Mutational analysis of a minibinder against an FHA domain-containing protein

Target, an FHA domain-containing protein from Solirubrobacter (possibly a single domain of it): MATGDSRSGGVRLVVLDGPDSGREFPLAGAFAIAIGRAEEAGIVIDDDQVSRRHALVTVFEDGARIDDLDSTNGTWVNGARIAVPHPLLEGDELRVGGTRLRLLIA

Starting minibinder, 85 residues: NNENDEGKMPVRLDDETIRIAIELKAEDGKRKLRAKGKSKKEIREIVKKRLMRQFRRLQRNGAVRGISEKTFEKTLNEVLDELLR

Predicted complex (target, then binder):
């Protein structure tokens, strides 16, 4: 098992499509990171279908969890809309609006 | 990095969002520590200490603003009171 080095990166979200395609957002060392269209979100997505405050990723020592912040279009993990905070596992695909992201470890 | 690269990380967590994060982290801590046989009292002490340390680090690094340590601690105590009732 590869326990990510919290100081060297490792666990990150990568945007898969849209204007932000290819951008990476490290999760190591964070407490929580909001995803949204608003400038104050930690992960700002250029997508009109994304709410200003869309989702919250909360970071733990051994992983991450995503929670929908009452977004207009919902937050999706591996094709299923989440209704409660949902764990994120390596390779999981998130969708907010029309934008997909993937959780990568190392 | 040795640069203060503040444009890439969360700049601010509002009160509503930080409470949600505290709840999730405290619940996770409780679950893991109960699995290790810790008492409610031990869980409260350990989780409180861990989250306060994490918050102070984030404040020092500029990753959290708009929320005082006092407000964070009050919220954390409220969450722990409910969670460990």
């Amino acid at each position: 098992m590869a326990t990510g080095d919290s100081r060297s990166g490792g666990v990150r979200l990568v945007v898969l499509d849209g204007p932000d395609s290819g951008r990476e957002f490290p999760l190591a060392g964070a407490f929580a990171i909001a995803i949204g269209r608003a400038e104050e979100a930690g992960i700002v997505i250029d997508d009109d279908q994304v709410s200003r405050r869309h989702a919250l990723v909360t970071v733990f020592e051994d992983g991450a969890r995503i929670d929908d912040l009452d977004s207009t279009n919902g937050t999706w993990v591996n094709g299923a809309r989440i209704a409660v905070p949902h764990p994120l596992l390596e390779g999981d695909e998130l969708r907010v609006g029309g934008t997909r992201l993937r959780l990568l470890i190392a | 990095n040795n640069e203060n690269d503040e444009g890439k990380m969360p700049v601010r967590l509002d009160d509503e969002t930080i409470r949600i994060a505290i709840e999730l982290k405290a619940e996770d801590g409780k679950r893991k520590l109960r699995a290790k046989g810790k008492s409610k009292k031990e869980i409260r002490e350990i989780v409180k200490k861990r989250l306060m340390r994490q918050f102070r680090r984030l404040q020092r690094n500029g990753a959290v603003r708009g929320i005082s340590e006092k407000t964070f601690e009050k919220t954390l105590n409220e969450v722990l009171d409910e969670l460990l009732r």

The site spans target strands bearing Ala32, Leu56, Thr58, Val59, Phe60 and Arg65, and loops bearing Phe31, Arg53 and Asp62. The binder lays its first helix across this surface, while its second and third helices reach Phe31. All structures and effects described here are predicted by a structural model and, though plausible, have not been tested experimentally. Each variant is made from and compared with the baseline, the best design so far, which is initially the starting sequence.

K25L with D28S is predicted to diminish binding sharply. In the baseline's first helix, Lys25 lies against target Phe31, Thr58 and Phe60 and hydrogen-bonds to the Val59 backbone, while binder Asp28 touches Phe60 and forms a salt bridge with target Arg65. Leucine cannot donate that hydrogen bond and serine has no charge, which may explain why the variant has no reliable placement.

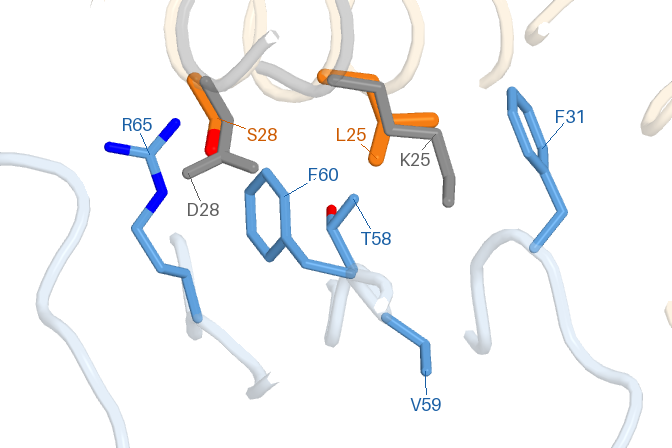
K25L and D28S are shown with old side chains in gray, new ones in orange, and target Phe31, Thr58, Val59, Phe60 and Arg65 in blue. Only one of the repeated predictions is pictured each time, with dashes for its possible hydrogen bonds; the description keeps to bonds found in a majority of the models.

Combining M9I, P10M and I22F leaves predicted binding about the same, so the baseline stays. Binder loop residues 9 and 10 give up a contact with target Pro26 and a glancing one with Gly42, suggesting that both are dispensable. Binder Phe22 meets target Phe31 as isoleucine did, but binder Ile18, Gln54 and Phe72 lose touch with that ring.

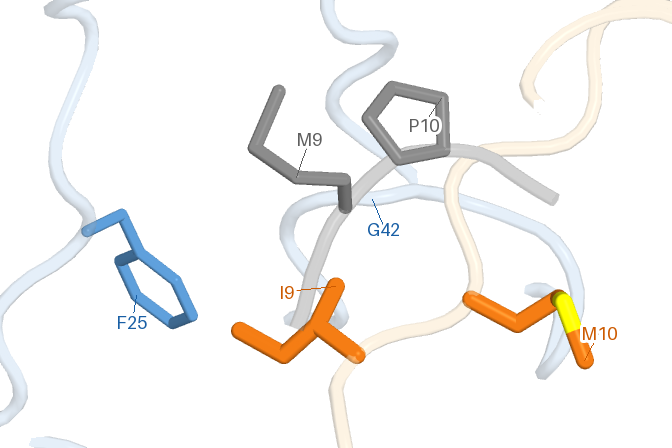
P10M and M9I appear near target Phe25 and Gly42, with the old binder superimposed on the new pose.

The pair K25V and R31Y is predicted to diminish binding. Replacing binder Arg31 removes a positive charge close to target Arg65, which might ease repulsion. However, the short valine cannot reproduce the reach or hydrogen bond of Lys25, and the modelled complex becomes uncertain.

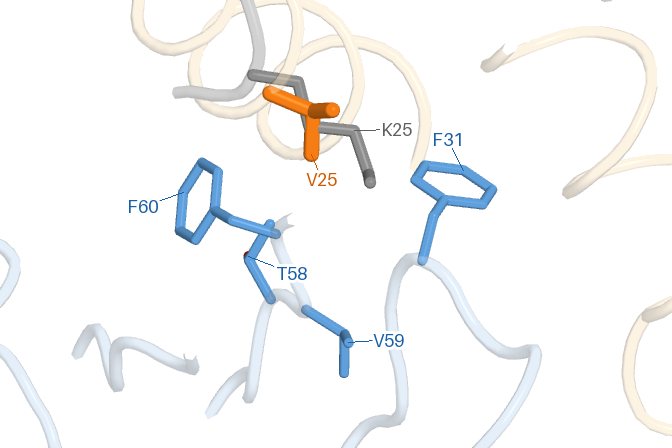
K25V is shown beside target Phe31, Thr58, Val59 and Phe60.

With P10I, K25Y and D28L, predicted binding is greatly diminished. Tyrosine and leucine could in principle cover target Phe60, but they replace the charged groups that engage the Val59 backbone and Arg65. No dependable pose emerges, suggesting that hydrophobic bulk is a poor substitute here.

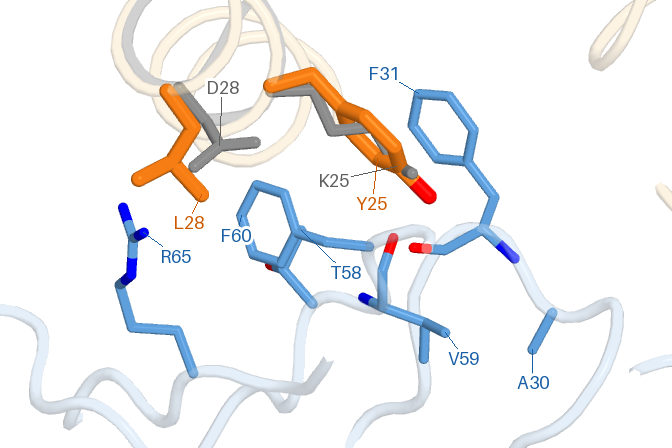
K25Y and D28L are superimposed on the earlier design's pose, near target Phe31, Val59, Phe60 and Arg65.

A variant carrying M9Y, K25W and R31V is predicted to diminish binding. Its placement is unresolved, so new contacts cannot be assigned. A rigid tryptophan may fit poorly where the slender lysine runs past target Phe31 and Phe60 to the backbone.

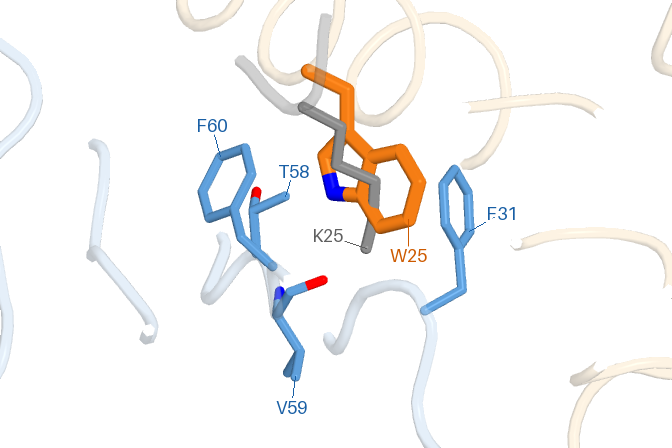
K25W is drawn with target Phe31, Thr58, Val59 and Phe60.

P10M, T17L and K32Y together make no appreciable difference to predicted binding and are not kept. Early in the first helix, Thr17 rests on target Leu56, whereas Leu17 reaches Arg53 and Leu69. Farther along, Tyr32 forfeits the salt bridge between binder Lys32 and target Asp62. These changes may offset each other, or each may matter little.

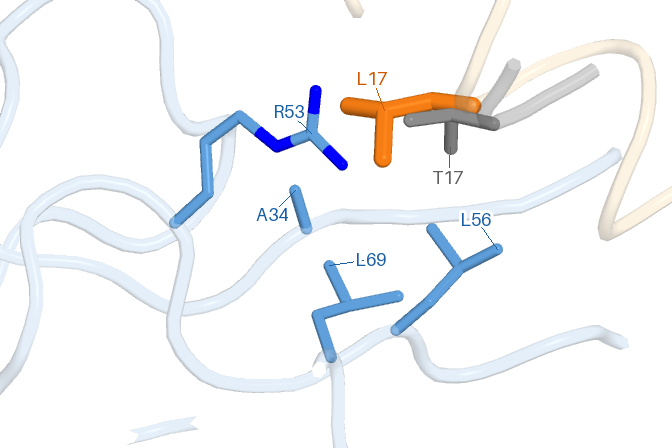
T17L is shown among target Ala34, Arg53, Leu56 and Leu69.

After M9Y, L13F and I22V, predicted binding is essentially unchanged, and the baseline stands. Binder residue 9 exchanges target Pro26 for Arg23 and Phe25. Binder Phe13 still meets target Ala32, and Val22 still meets Phe31, so these positions appear to accept hydrophobic side chains of different sizes.

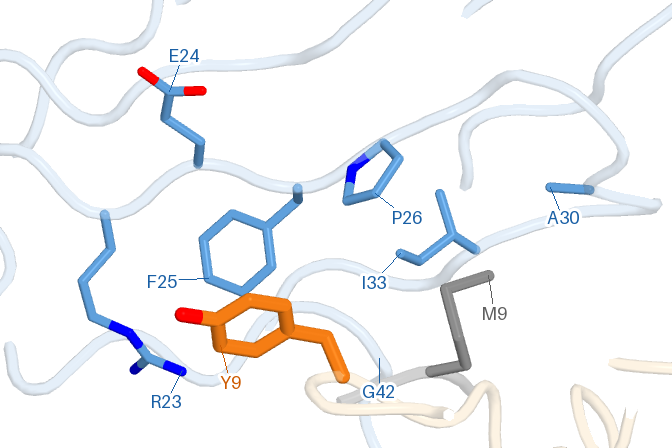
M9Y is shown with target residues including Arg23, Phe25 and Pro26.

K8R plus D28P is predicted to diminish binding severely. Binder Lys8 has no stable target contact to lose, making the proline the likelier reason that no clear pose is found. It removes the salt bridge to target Arg65 and, lacking a backbone amide hydrogen, may distort the first helix.

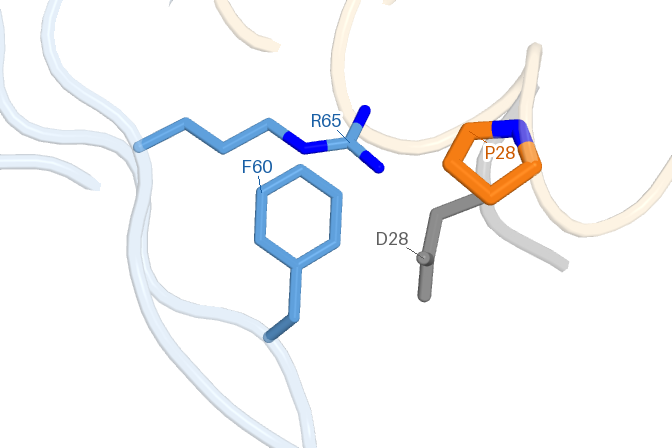
D28P appears beside target Phe60 and Arg65.

Introducing M9Y, D28G and L58K diminishes predicted binding. Binder Leu58, in the second helix, normally lies against target Phe31, where a charged lysine is probably less suitable. Glycine also removes the Asp28 side chain and tends to loosen helices. Either could account for the uncertain docking.

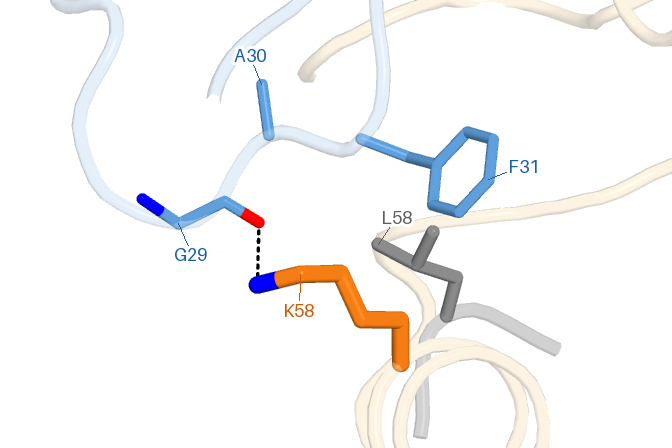
L58K is drawn next to target Gly29, Ala30 and Phe31.

For P10Q, L13F and K25A, the prediction is strongly diminished binding. Alanine removes most of the side chain that spans target Phe31, Thr58 and Phe60, along with its hydrogen bond, and the binder is no longer placed reliably. Since L13F is tolerated in an earlier variant and Pro10 only grazes the target, the loss of Lys25 is the probable cause.

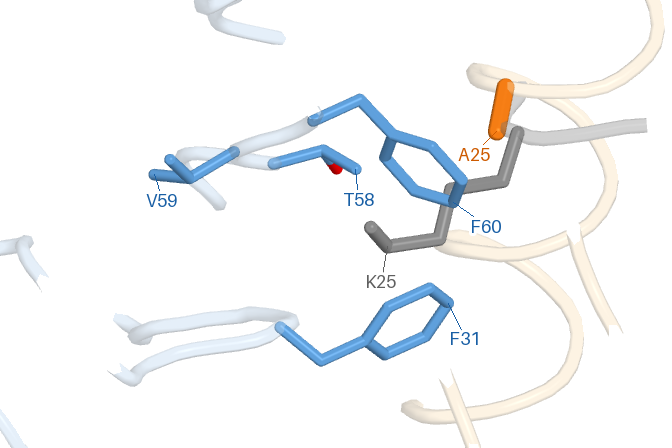
K25A is shown facing target Phe31, Thr58, Val59 and Phe60.

D5L with T17E is predicted to boost binding greatly, and this variant becomes the baseline. Glu17 keeps threonine's contact with target Leu56, extends to Leu69 and Arg53, and forms a salt bridge with that arginine. Binder Arg12 gains a backbone hydrogen bond to Arg53, while binder Ile18 loses contact with Phe31. Loop residue 5 has no steady target contact before or after, so the gain probably comes from glutamate, whose methylene groups and carboxylate suit a nonpolar patch beside a positive charge.

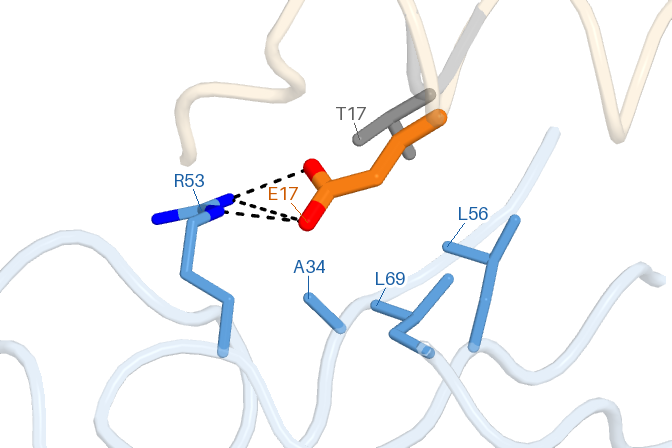
T17E is shown among target Ala34, Arg53, Leu56 and Leu69.

E17L, L24M and L51A are together predicted to diminish binding sharply. Leucine cannot keep the salt bridge to target Arg53. The other mutations alter binder Leu24, which sits on target Thr58 and Pro85, and shorten Leu51, which grazes Phe31 from the second helix. The resulting pose is uncertain, and the effects cannot be separated.

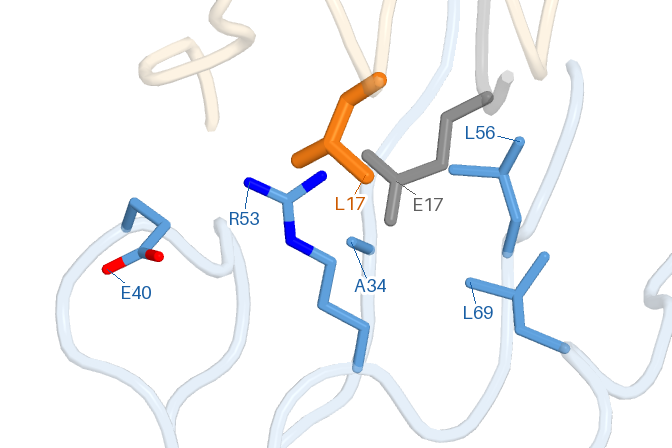
E17L appears with target Ala34, Glu40, Arg53, Leu56 and Leu69.

The pair R12Y and I67V leaves predicted binding level with the baseline and is not carried forward. Like arginine, Tyr12 lies against target Glu40 and keeps the backbone hydrogen bond to Arg53, an interaction that need not depend on the side chain. Binder loop residue 67 makes no lasting target contact in either form.

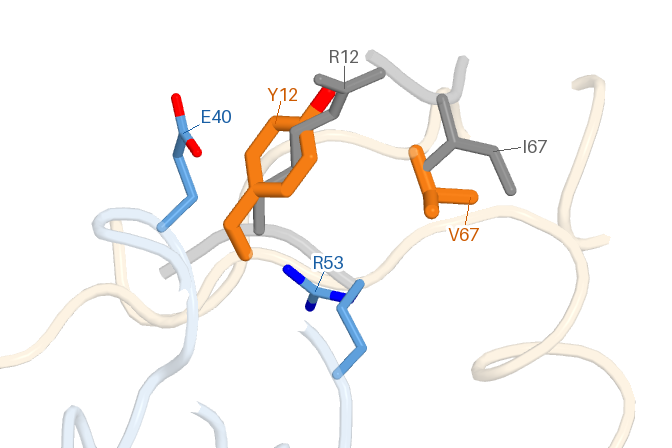
R12Y and I67V are shown with target Glu40 and Arg53.

With N2H, A21S and K25E, predicted binding is much diminished. Serine puts a hydroxyl where binder Ala21 meets target Phe31. Glutamate at 25 cannot donate lysine's hydrogen bond and adds negative charge near binder Asp28. Both are likelier causes of the ill-defined complex than residue 2, which has no steady contact in the baseline.

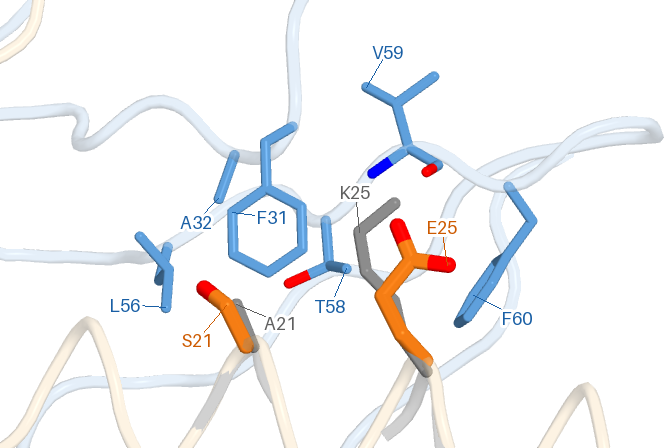
K25E and A21S are drawn with target residues including Phe31, Thr58, Val59 and Phe60.

Combining V11I, D15P and E17T is predicted to diminish binding greatly. Thr17 touches target Leu56 and hydrogen-bonds to Arg53, but loses the salt bridge and the Leu69 contact. The binder's preceding loop also loses its backbone bond to Arg53 and its contact with Ala32, possibly influenced by Pro15 at the start of the helix. New packing by Ile11 on target Ile33 and Gly42, and by Ile18 on Phe31, evidently does not compensate.

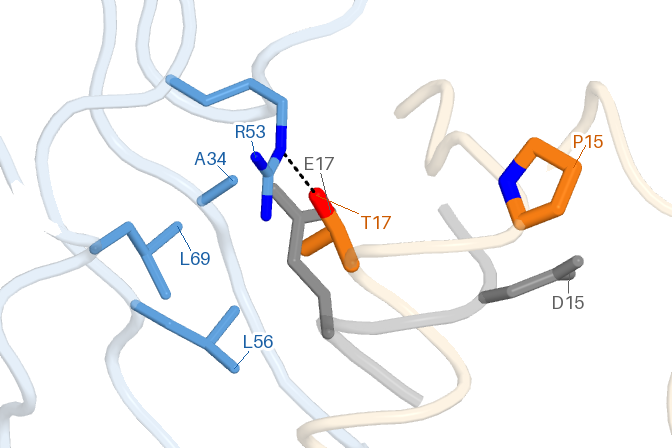
E17T and D15P are shown near target Ala34, Arg53, Leu56 and Leu69.

A variant carrying R12Y, V64I and T75I is predicted to boost binding and becomes the baseline. Tyr12 preserves the interactions with target Glu40 and Arg53, loop residue Ile64 now brushes Phe31, and Ile75 in the third helix has no stable target contact. Binder Ile18 returns to Phe31, while Asp14 loses its salt bridge to Arg53. Since R12Y brings no gain alongside I67V, better packing around Phe31 or within the binder is plausible, but the contacts do not settle the cause.

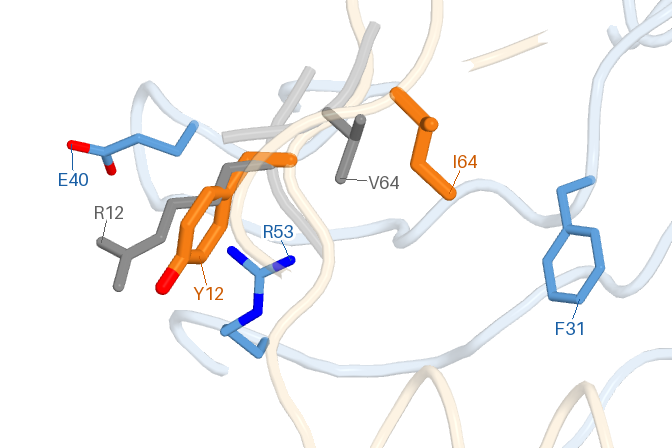
R12Y and V64I appear with target Phe31, Glu40 and Arg53.

E17I plus R31M diminishes predicted binding. Ile17 covers target Arg53, Leu56 and Leu69 as glutamate does, but its salt bridge is gone, as is the backbone hydrogen bond from binder Tyr12. Met31 removes the like charge near target Arg65, and binder Asp14 and Asp28 regain salt bridges to Arg53 and Arg65, respectively. The net loss suggests that the charge at 17 matters beyond its packing.

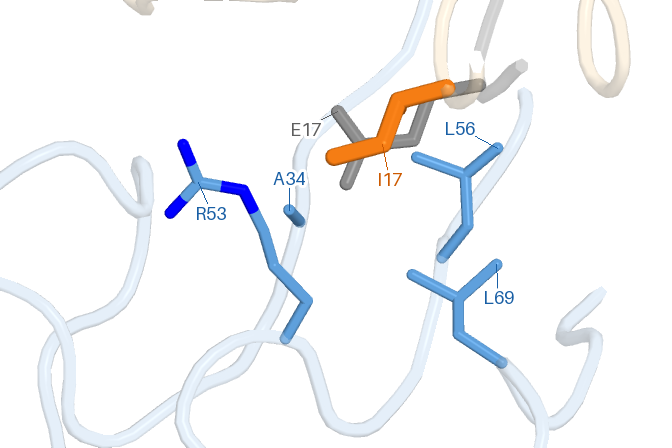
E17I is shown among target Ala34, Arg53, Leu56 and Leu69.

D14S, I64V and F72L are jointly predicted to diminish binding. Binder Phe72 reaches target Phe31 from the third helix, and the smaller leucine does not. The faint contacts of Ile64 with Phe31 and Asp14 with Arg53 also disappear. Thinner coverage of Phe31 is a reasonable explanation, although no mutation is isolated.

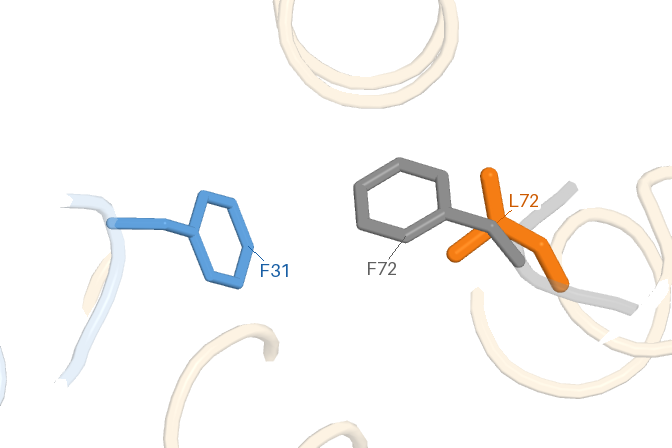
F72L is drawn beside target Phe31.

For Y12D, E17Q and A21W, the prediction is severely diminished binding. Asp12 brings a negative charge toward target Glu40, Gln17 cannot form a salt bridge with Arg53, and tryptophan probably crowds the space where binder Ala21 meets Phe31. No trustworthy pose is available to distinguish these possibilities.

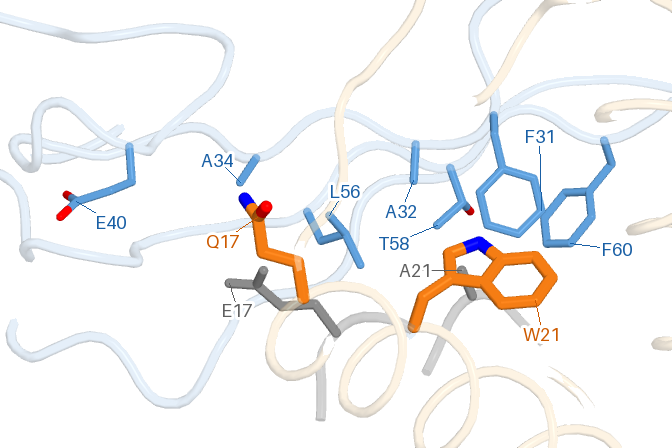
A21W and E17Q are shown with target residues including Phe31, Ala32, Glu40 and Leu56.

The best design overall carries D5L, R12Y, T17E, V64I and T75I. Its interface is modelled with confidence, and it is predicted to bind far better than the starting design.

Final sequence: NNENLEGKMPVYLDDEEIRIAIELKAEDGKRKLRAKGKSKKEIREIVKKRLMRQFRRLQRNGAIRGISEKTFEKILNEVLDELLR

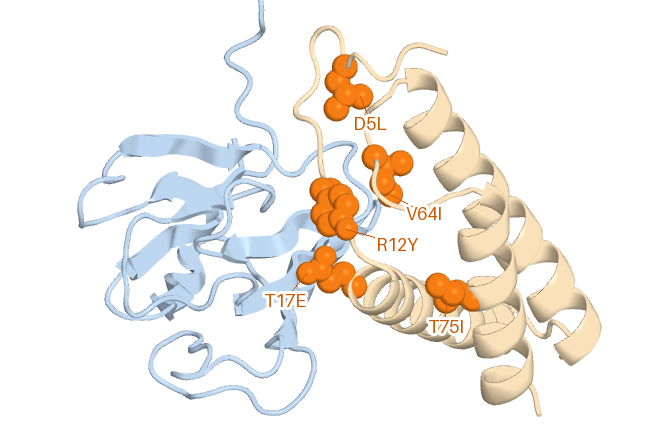
The final complex is shown with the target in pale blue, the binder in pale orange, and side chains that differ from the start as orange spheres.

The predictions favor a first helix held by two long, charged side chains that also make nonpolar contacts. Binder Glu17 pairs with target Arg53 while lying over Leu56 and Leu69, and binder Lys25 crosses Phe31, Thr58 and Phe60 to bond with the Val59 backbone. Every variant that replaces either residue, or binder Asp28 beside target Phe60, fares worse, although each also carries other mutations.

They also favor a largely hydrophobic enclosure for target Phe31, formed by binder Ile18, a small Ala21, Ile22, Leu58 and an aromatic Phe72, with Gln54 alongside. Binder Ile20 and Leu24 extend the packing over target Leu56 and Thr58, and residue 12, as arginine or tyrosine, supplies a backbone bond to Arg53. Binder positions 9, 10, 13, 22 and 32 appear more permissive. The changes to avoid, on this evidence, are trading Glu17 or Lys25 for neutral side chains, reversing the charge at 25, placing proline or glycine at 28, adding bulk at 21, and putting polar groups at 21 or 58 against target Phe31.